The starting design was an antibody Fv that sat against loops and neighbouring strands of its target, a DUF3168 domain-containing protein from Bifidobacterium. Every structure and binding outcome described here came from computation rather than experiment.

Target sequence: MSRVAELTEQLTERITEAGHGLILQVTTDPSLVKPSPGKVSLVIMPPYIAWDGWELEPNVTFKILAVAGTANTNTRGYDLILEAMDIMHQADVNMATATPVGFDLAGAGTLAAYEITLNPM

Starting design: VH: QVQLVQSGAEVKKPGASVKVSCKASGYTFTDDYMHWVRQAPGQGLEWMGYIEPEDGETSYHQNFKDRVTMTRDTSISTAYMELSRLRSDDTAVYYCARHTYDGGDPQGFDIWGQGTTVTVSS VL: DIVMSQSPSSLSASVGDRVTITCKSSQSLYNKYTKKDDLAWYQQKPGKSPKLLIYWASKRASGVPDRFSGSGSGTDFTLTISSLQPEDFATYYCQQLGGPPTFGQGTKLEIK

Modelled complex:
Amino acid sequence: MSRVAELTEQLTERITEAGHGLILQVTTDPSLVKPSPGKVSLVIMPPYIAWDGWELEPNVTFKILAVAGTANTNTRGYDLILEAMDIMHQADVNMATATPVGFDLAGAGTLAAYEITLNPM
Amino acid sequence: QVQLVQSGAEVKKPGASVKVSCKASGYTFTDDYMHWVRQAPGQGLEWMGYIEPEDGETSYHQNFKDRVTMTRDTSISTAYMELSRLRSDDTAVYYCARHTYDGGDPQGFDIWGQGTTVTVSS
Amino acid sequence: DIVMSQSPSSLSASVGDRVTITCKSSQSLYNKYTKKDDLAWYQQKPGKSPKLLIYWASKRASGVPDRFSGSGSGTDFTLTISSLQPEDFATYYCQQLGGPPTFGQGTKLEIK
């Protein structure tokens, strides 16, 4: 199992254990995002990988796309994601930045979303 | 086998309402969005709206927003579309169609009902 | 609404011909996260409901013959039938899924 795959699994487990009730899913495939009222979907994107030199392990910087609710919940959607970030923080997910974006869900319209960059792992 | 079976043809007078049903089988009804599309005689396809069956949330096209109501009964895996204050240009075939968000399934309206002809005449 | 412009409105062709139908959207259908174009093609025969042919602009739905192919990206899309068969007589619609769905006006294909 690659180190990236292991780290992805660890992030998924940590968030899932902390996020019952609000976090609908944690996936690596953005086409699997399912809209659900009052819920947040998290997509772990392919990470940025940087080697600091000749040493052992690279730094792995994940980006998580957080997508909220349904198209009918635009303003509430961003508030839901802020709540999801509090859950992620309590689960020791080490977030560096979060940028508000839109996520175009096929056939349903644009959902509220954040691109969340993690500190290197 | 996945299928959508719609209620039968309707003849209505202007000013009346019509309620079309769409019964799903062969898949988990609450997993996917249900869309409604109509087609006037000799015309193209016109999207009317969708319902998310798990929670009943809807999104309607602006042209129908004040006259259409989409509902569902999850206990019998059935979606409904009701159009009120009918007028003659509402004469059309009305379709239900499934849209899924599973990466393994087609991303489009992969399953359609057989259509329900609604005729509005004096 | 994202407007879909489909061309031509109708055409006649012989069995064995290569046929192309074009569709243009009023804005890009490319999704930067999925890296797919949210564009589908449907075939509709008289008296029948539409049948999904192509999704993500170029992916054939299950059971659709190889002679059907989709291409294009962004705002410009093409459906190609490489060798027309008698059963391909139908009307073809493009559909955008980049926002609330809308359809092109259709292309009626008549077999000579």
């Amino acid at each position: 199992m690659s180190r990236v795959a292991e780290l992805t699994e660890q992030l998924t487990e940590r968030i899932t254990e902390a996020g019952h009730g609000l976090i609908l899913q944690v996936t690596t495939d953005p086409s699997l995002v399912k809209p659900s009222p009052g819920k947040v979907s998290l997509v772990i994107m392919p990470p940025y990988i940087a080697w600091d030199g000749w040493e052992l392990e690279p730094n792995v910087t994940f980006k998580i796309l957080a997508v909220a609710g349904t198209a009918n919940t635009n303003t509430r959607g961003y508030d839901l994601i802020l709540e999801a970030m509090d859950i992620m923080h309590q689960a020791d997910v080490n977030m560096a930045t979060a940028t508000p974006v839109g996520f175009d869900l096929a056939g349903a319209g644009t959902l509220a979303a954040y691109e969340i960059t993690l500190n290197p792992m | 086998q996945v299928q959508l079976v719609q209620s039968g043809a309707e003849v209505k007078k202007p000013g009346a309402s019509v309620k079309v049903s769409c019964k799903a089988s062969g898949y988990t009804f609450t997993d996917d969005y249900m869309h409604w599309v109509r087609q006037a005689p000799g015309q193209g396809l016109e999207w009317m709206g969708y319902i998310e069956p798990e929670d009943g949330e809807t999104s309607y096209h602006q042209n129908f927003k004040d006259r259409v109501t989409m509902t569902r009964d999850t206990s019998i895996s059935t979606a409904y579309m009701e159009l009120s204050r009918l007028r003659s240009d509402d004469t059309a075939v009305y379709y239900c169609a499934r849209h899924t968000y599973d990466g393994g399934d087609p991303q489009g309206f992969d399953i359609w009902g057989q259509g329900t002809t609604v005729t509005v005449s004096s | 609404d994202i407007v879909m412009s489909q061309s031509p409105s109708s055409l006649s062709a012989s069995v064995g011909d290569r046929v192309t139908i074009t569709c243009k959207s009023s804005q890009s259908l490319y999704n930067k996260y999925t890296k797919k174009d949210d564009l589908a093609w449907y075939q509709q025969k008289p008296g029948k409901s539409p049948k999904l042919l192509i999704y993500w602009a170029s992916k054939r739905a299950s059971g659709v013959p190889d002679r059907f192919s989709g291409s294009g990206s962004g705002t410009d899309f093409t459906l190609t039938i490489s060798s027309l068969q008698p059963e391909d007589f139908a009307t073809y619609y493009c559909q955008q899924l980049g926002g609330p769905p809308t359809f092109g006006q259709g292309t009626k294909l008549e077999i000579k």

Binder residues are marked HC (heavy chain) or LC (light chain), unmarked residues belong to the target, and numbering is sequential along each chain. The HC covered the target loop from Lys34 to Pro37, while the LC reached the strand residues around Phe103. The chains met over Ala106 and Gly107, whose backbones accepted or donated hydrogen bonds with HC Tyr101 and LC Leu97, respectively.

Phenylalanine in place of HC Tyr33, leucine in place of HC His99 and histidine in place of LC Asn31 yielded a mutant predicted to grip the target far less firmly than the starting design. HC Tyr33 had rested against Pro35 and Ala108, HC His99 against Ala106, and LC Asn31 had hydrogen-bonded to the Asp104 backbone. The mutant could not be placed reliably, and no single mutation could be blamed.

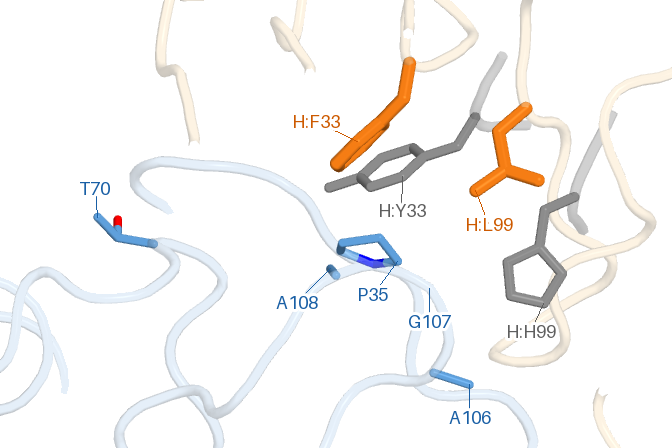
Phenylalanine in place of HC Tyr33 and leucine in place of HC His99 near Pro35, Ala106 and Ala108, with old side chains gray, new ones orange and target residues blue. Dashes in these pictures mark polar contacts in a single prediction; a bond that most other predictions lack is treated as absent in the text.

The mutant carrying isoleucine in place of LC Gly98 showed a large loss of predicted affinity relative to the starting design. The glycine had only grazed Asp104, and no dependable binding mode emerged with isoleucine. A branched side chain may have distorted the loop that held LC Leu97 against Gly107.

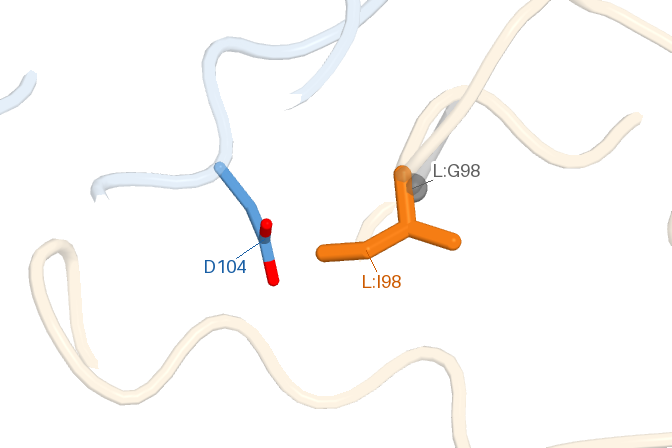
Isoleucine in place of LC Gly98 near Asp104, overlaid on the earlier pose.

Swapped into the starting design, asparagine in place of LC Trp56 and serine in place of LC Pro101 severely impaired modelled binding. The tryptophan had brushed Ser31 and the proline had lain against Gly107. Trading both rings for small polar groups may have removed packing and loop rigidity, although the new contacts were unresolved.

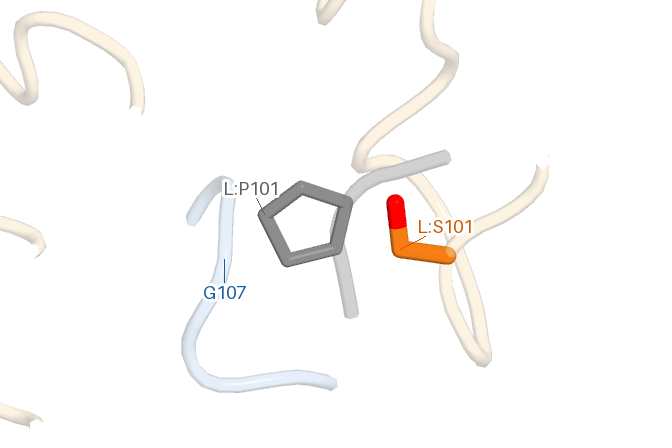
Serine in place of LC Pro101, beside Gly107.

For glutamate in place of HC Asp55 with threonine in place of HC Tyr101, the predicted outcome was a large loss of affinity. The aspartate had touched Pro37, while the tyrosine had spanned Pro35 and Leu105 and bonded to the Ala106 backbone. Threonine was probably too short to do likewise, but the pose was uncertain and the mutations were not separated.

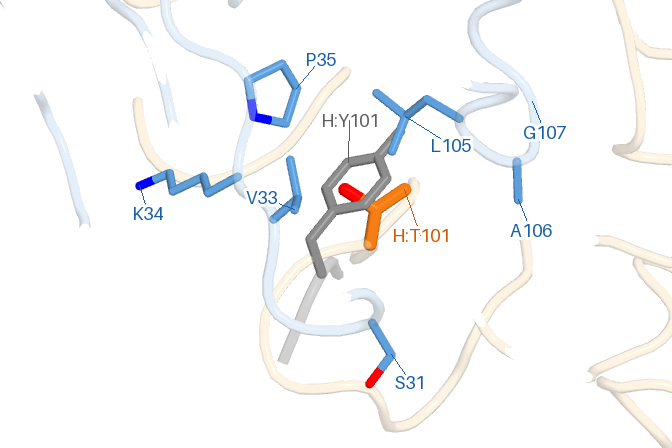
Threonine in place of HC Tyr101, near Pro35, Leu105 and Ala106.

Glutamate in place of HC Asp31 gave a binder expected to hold about as firmly as the starting design, which was retained. The backbone hydrogen bond to Lys34 survived but the salt bridge did not, suggesting that this charge pair contributed little.

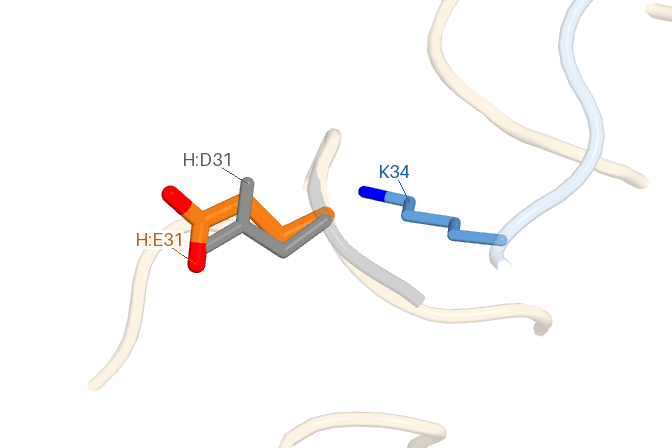
Glutamate in place of HC Asp31, beside Lys34.

The mutant with glycine in place of HC Gln107, serine in place of HC Gly108 and histidine in place of LC Asn31 showed a gain in predicted affinity and became the best design so far. Histidine kept the hydrogen bond to the Asp104 backbone and added packing against Phe103 and Asp104, as a flat polar ring can. Neither new HC residue made lasting contact, whereas the glutamine had skimmed Ser31. Among other shifts, HC Glu54 gained a hydrogen bond to Ser36 and HC Thr58 lost one to Asn72. The gain could not be assigned to one mutation.

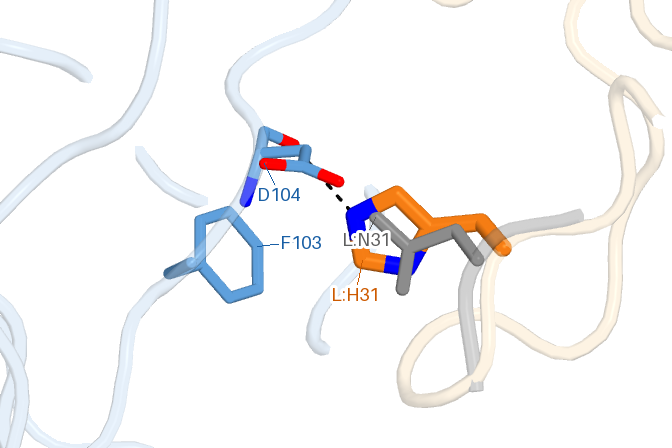
Histidine in place of LC Asn31, beside Phe103 and Asp104.

Introduced into this new background, isoleucine in place of LC Gly98 greatly weakened computed binding. Glycine had made no stable contact, and isoleucine merely grazed Asp104, while neighbouring LC Leu97 lost its packing against Gly107. This again suggested that glycine served the loop's shape.

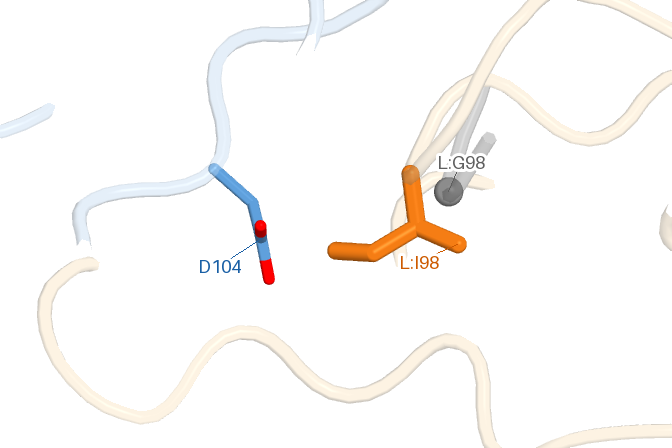
Isoleucine in place of LC Gly98, beside Asp104.

With methionine in place of HC Tyr33 and leucine in place of HC Asp55, the prediction was a steep fall in affinity. The original residues had covered Pro35, Ala108 and Pro37, and the mutant had no trustworthy pose. Hydrophobicity alone seemed insufficient for this proline-bearing surface.

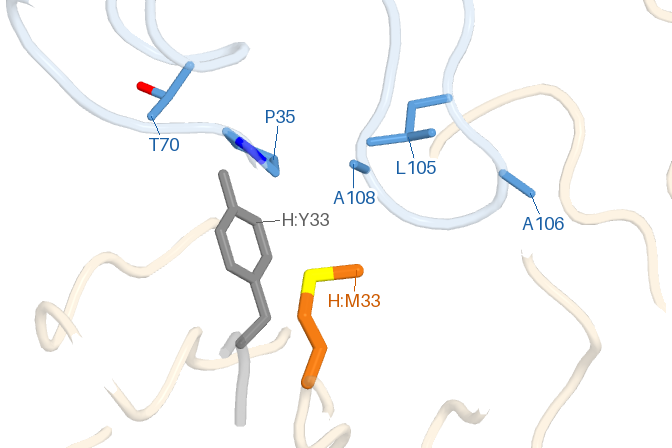
Methionine in place of HC Tyr33, near Pro35 and Ala108.

Asparagine in place of HC Asp55 and methionine in place of LC His31 produced a binder predicted to grip far less firmly than the best design so far. The aspartate had met Pro37, and the histidine Phe103 and Asp104. Methionine lacks a side-chain hydrogen-bond donor, a possible cause that the unsettled pose and accompanying mutation left unconfirmed.

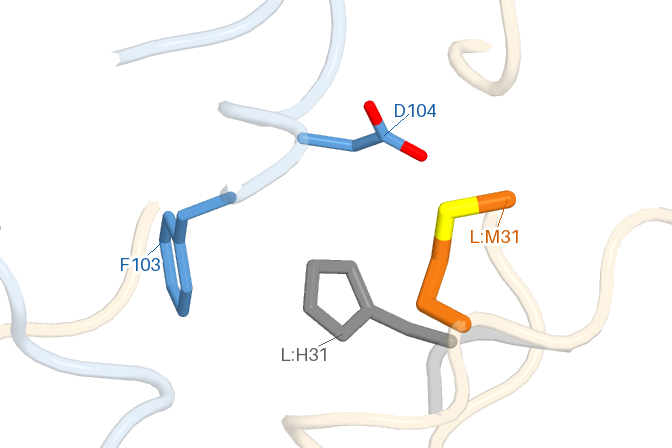
Methionine in place of LC His31 near Phe103 and Asp104, overlaid on the earlier pose.

The mutant bearing lysine in place of HC Glu54, leucine in place of HC Asp55 and threonine in place of LC Tyr33 showed much lower predicted affinity. The acidic pair had flanked Ser36 and Pro37, and the tyrosine had nestled among Leu65, Phe103 and Glu115, hydrogen-bonding to the last. No reliable complex emerged, and either the altered charge or the missing ring could have been responsible.

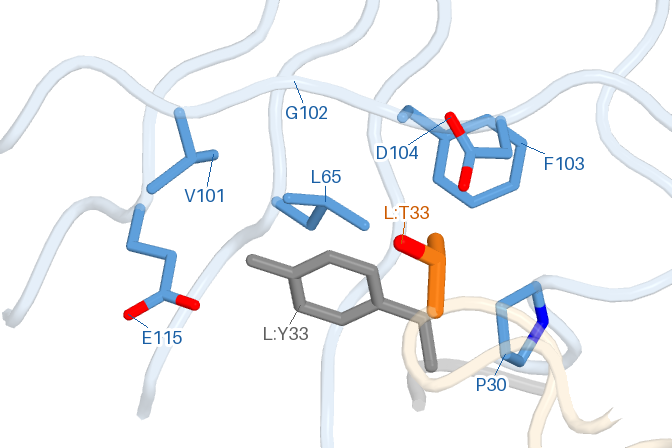
Threonine in place of LC Tyr33 near Leu65, Phe103 and Glu115, overlaid on the earlier pose.

Swapped in together, phenylalanine in place of HC Tyr33 and threonine in place of LC Lys59 boosted modelled binding, and both were carried forward. Phenylalanine met Pro35 and Ala108 as tyrosine had, so those contacts needed no hydroxyl. LC position 59 had no lasting contact before or after. New packing of HC Glu52 against Thr70 and LC Lys36 against Ser31 hinted at an indirect benefit.

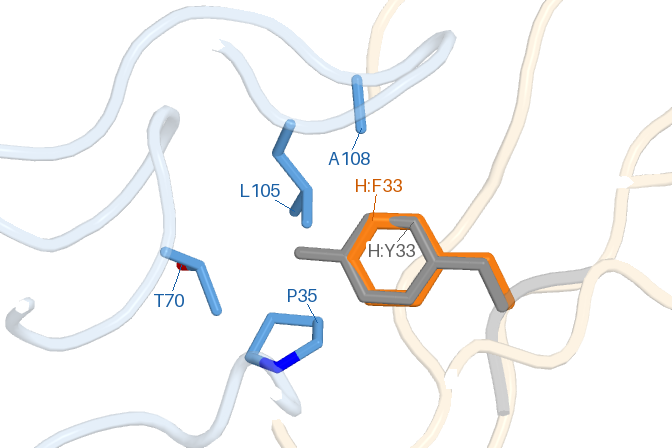
Phenylalanine in place of HC Tyr33, near Pro35, Leu105 and Ala108.

For tyrosine in place of HC Thr58, arginine in place of LC His31 and serine in place of LC Thr34, the computed outcome was a large loss of affinity. HC Thr58 had lightly touched Asn72, LC His31 had engaged Phe103 and Asp104, and LC Thr34 had leaned on Pro30 and Ser31. Crowding or lost packing was plausible, but the pose was too uncertain to tell.

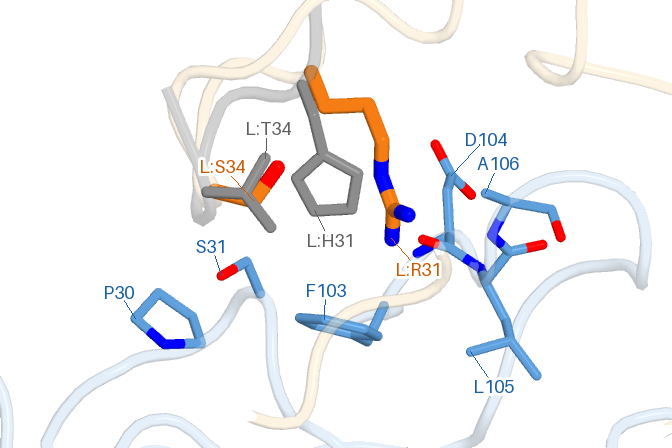
Arginine in place of LC His31 and serine in place of LC Thr34 near Pro30, Ser31, Phe103 and Asp104, overlaid on the earlier pose.

Restoring tyrosine in place of HC Phe33 and asparagine in place of LC His31 yielded a binder predicted to grip about as firmly as the best design so far, which was kept. Tyrosine preserved the contacts with Pro35 and Ala108, and asparagine retained the Asp104 hydrogen bond without histidine's packing. Unless the reversions offset each other, the earlier gains probably owed more to the mutations at HC 107, HC 108 and LC 59, an effect that direct contacts did not explain.

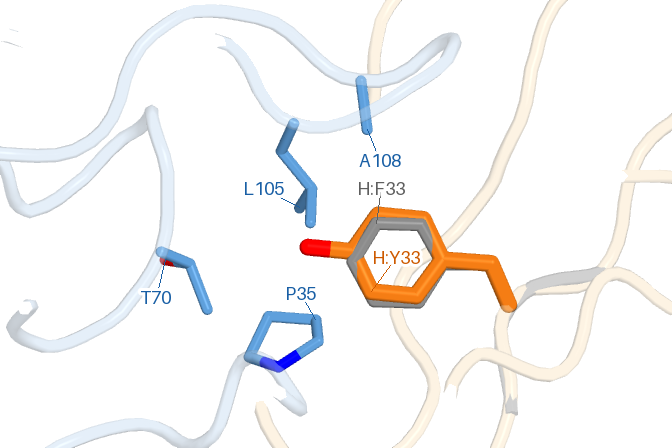
Tyrosine in place of HC Phe33, near Pro35, Leu105 and Ala108.

The mutant carrying threonine in place of HC Tyr101 and tyrosine in place of LC Gly98 showed a sharp drop in expected affinity. It lacked the ring that had bridged Pro35 and Leu105, added bulk where glycine had made no lasting contact, and found no convincing pose. Either mutation could have contributed.

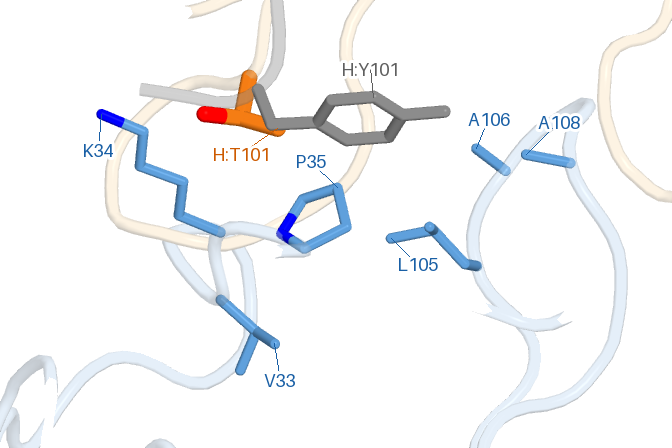
Threonine in place of HC Tyr101 near Pro35, Leu105 and Ala106, overlaid on the earlier pose.

On its own, glutamine in place of HC Glu52 strengthened predicted binding and was adopted. Glutamate had hydrogen-bonded to Thr70 and Asn72, whereas glutamine lay against Pro37. HC Phe33 exchanged Ala108 for Leu105, HC His99 regained Ala106, and HC Tyr50 lost a hydrogen bond to the Ala108 backbone. A neutral amide may have been easier to bury beside proline in this acidic binder loop.

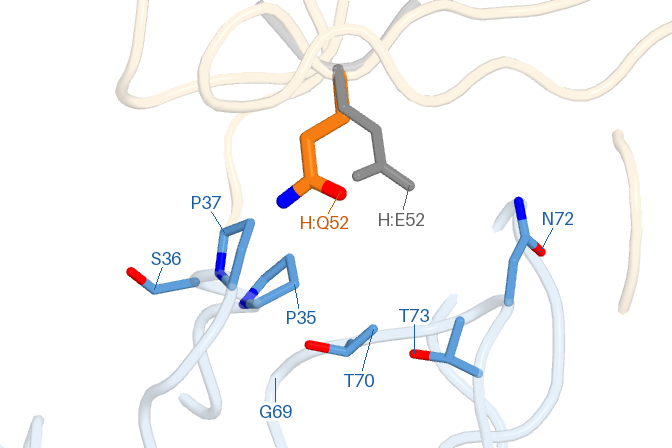
Glutamine in place of HC Glu52, near Pro37, Thr70 and Asn72.

For glutamate in place of HC Tyr101, the predicted outcome was a large loss of affinity against the best design so far. Tyrosine's packing against Pro35, Leu105 and Ala106, and its hydrogen bond to the Ala106 backbone, gave way to glancing contacts with Ser31 and Leu32. A carboxylate apparently suited this nonpolar patch poorly.

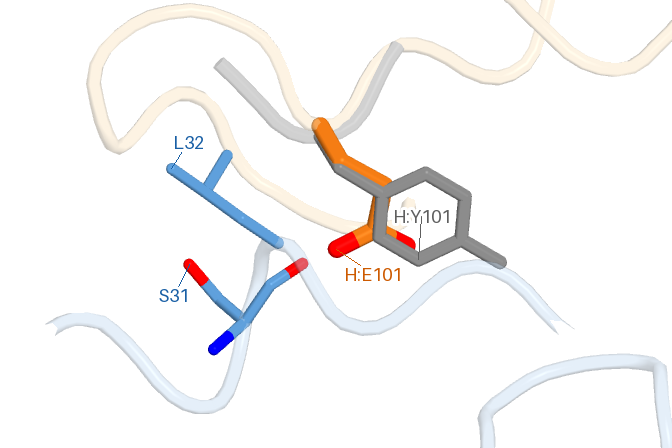
Glutamate in place of HC Tyr101 near Ser31 and Leu32, with the old binder overlaid on the new pose.

The best design overall carried HC Phe33, HC Gln52, HC Gly107, HC Ser108, LC His31 and LC Thr59. Its interface was modelled with confidence, and its predicted binding far exceeded that of the starting design.

Final design: VH: QVQLVQSGAEVKKPGASVKVSCKASGYTFTDDFMHWVRQAPGQGLEWMGYIQPEDGETSYHQNFKDRVTMTRDTSISTAYMELSRLRSDDTAVYYCARHTYDGGDPGSFDIWGQGTTVTVSS VL: DIVMSQSPSSLSASVGDRVTITCKSSQSLYHKYTKKDDLAWYQQKPGKSPKLLIYWASTRASGVPDRFSGSGSGTDFTLTISSLQPEDFATYYCQQLGGPPTFGQGTKLEIK

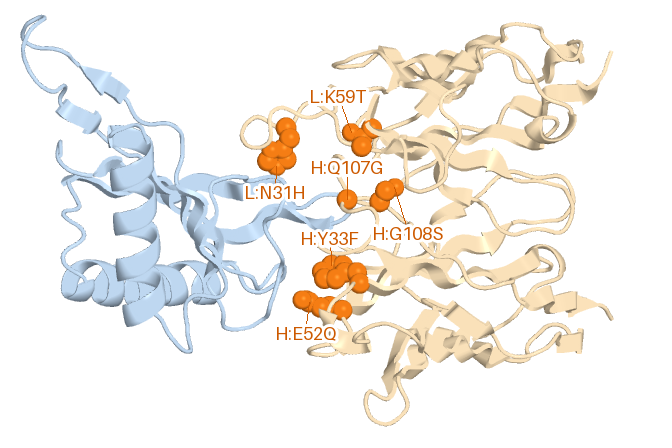
The final complex, with the target pale blue, the binder pale orange and side chains that differ from the start as orange spheres.

The predictions favored aromatic side chains over the target's Pro35 and Leu105: tyrosine at HC 101, where it also bonded to the Ala106 backbone, and phenylalanine or tyrosine at HC 33. Beside Pro37, they preferred neutral glutamine to glutamate at HC 52. Histidine or asparagine at LC 31 supplied the hydrogen bond to the Asp104 backbone, and either acidic residue served at HC 31 opposite Lys34. The favored designs also kept LC Tyr33 against Phe103 and Glu115, HC Asp55 against Pro37, and HC His99, LC Leu97 and LC Pro101 around Ala106 and Gly107, although none of these was mutated alone. The clearest things to avoid, by the same predictions, were negative charge at HC 101 and bulk in place of LC Gly98.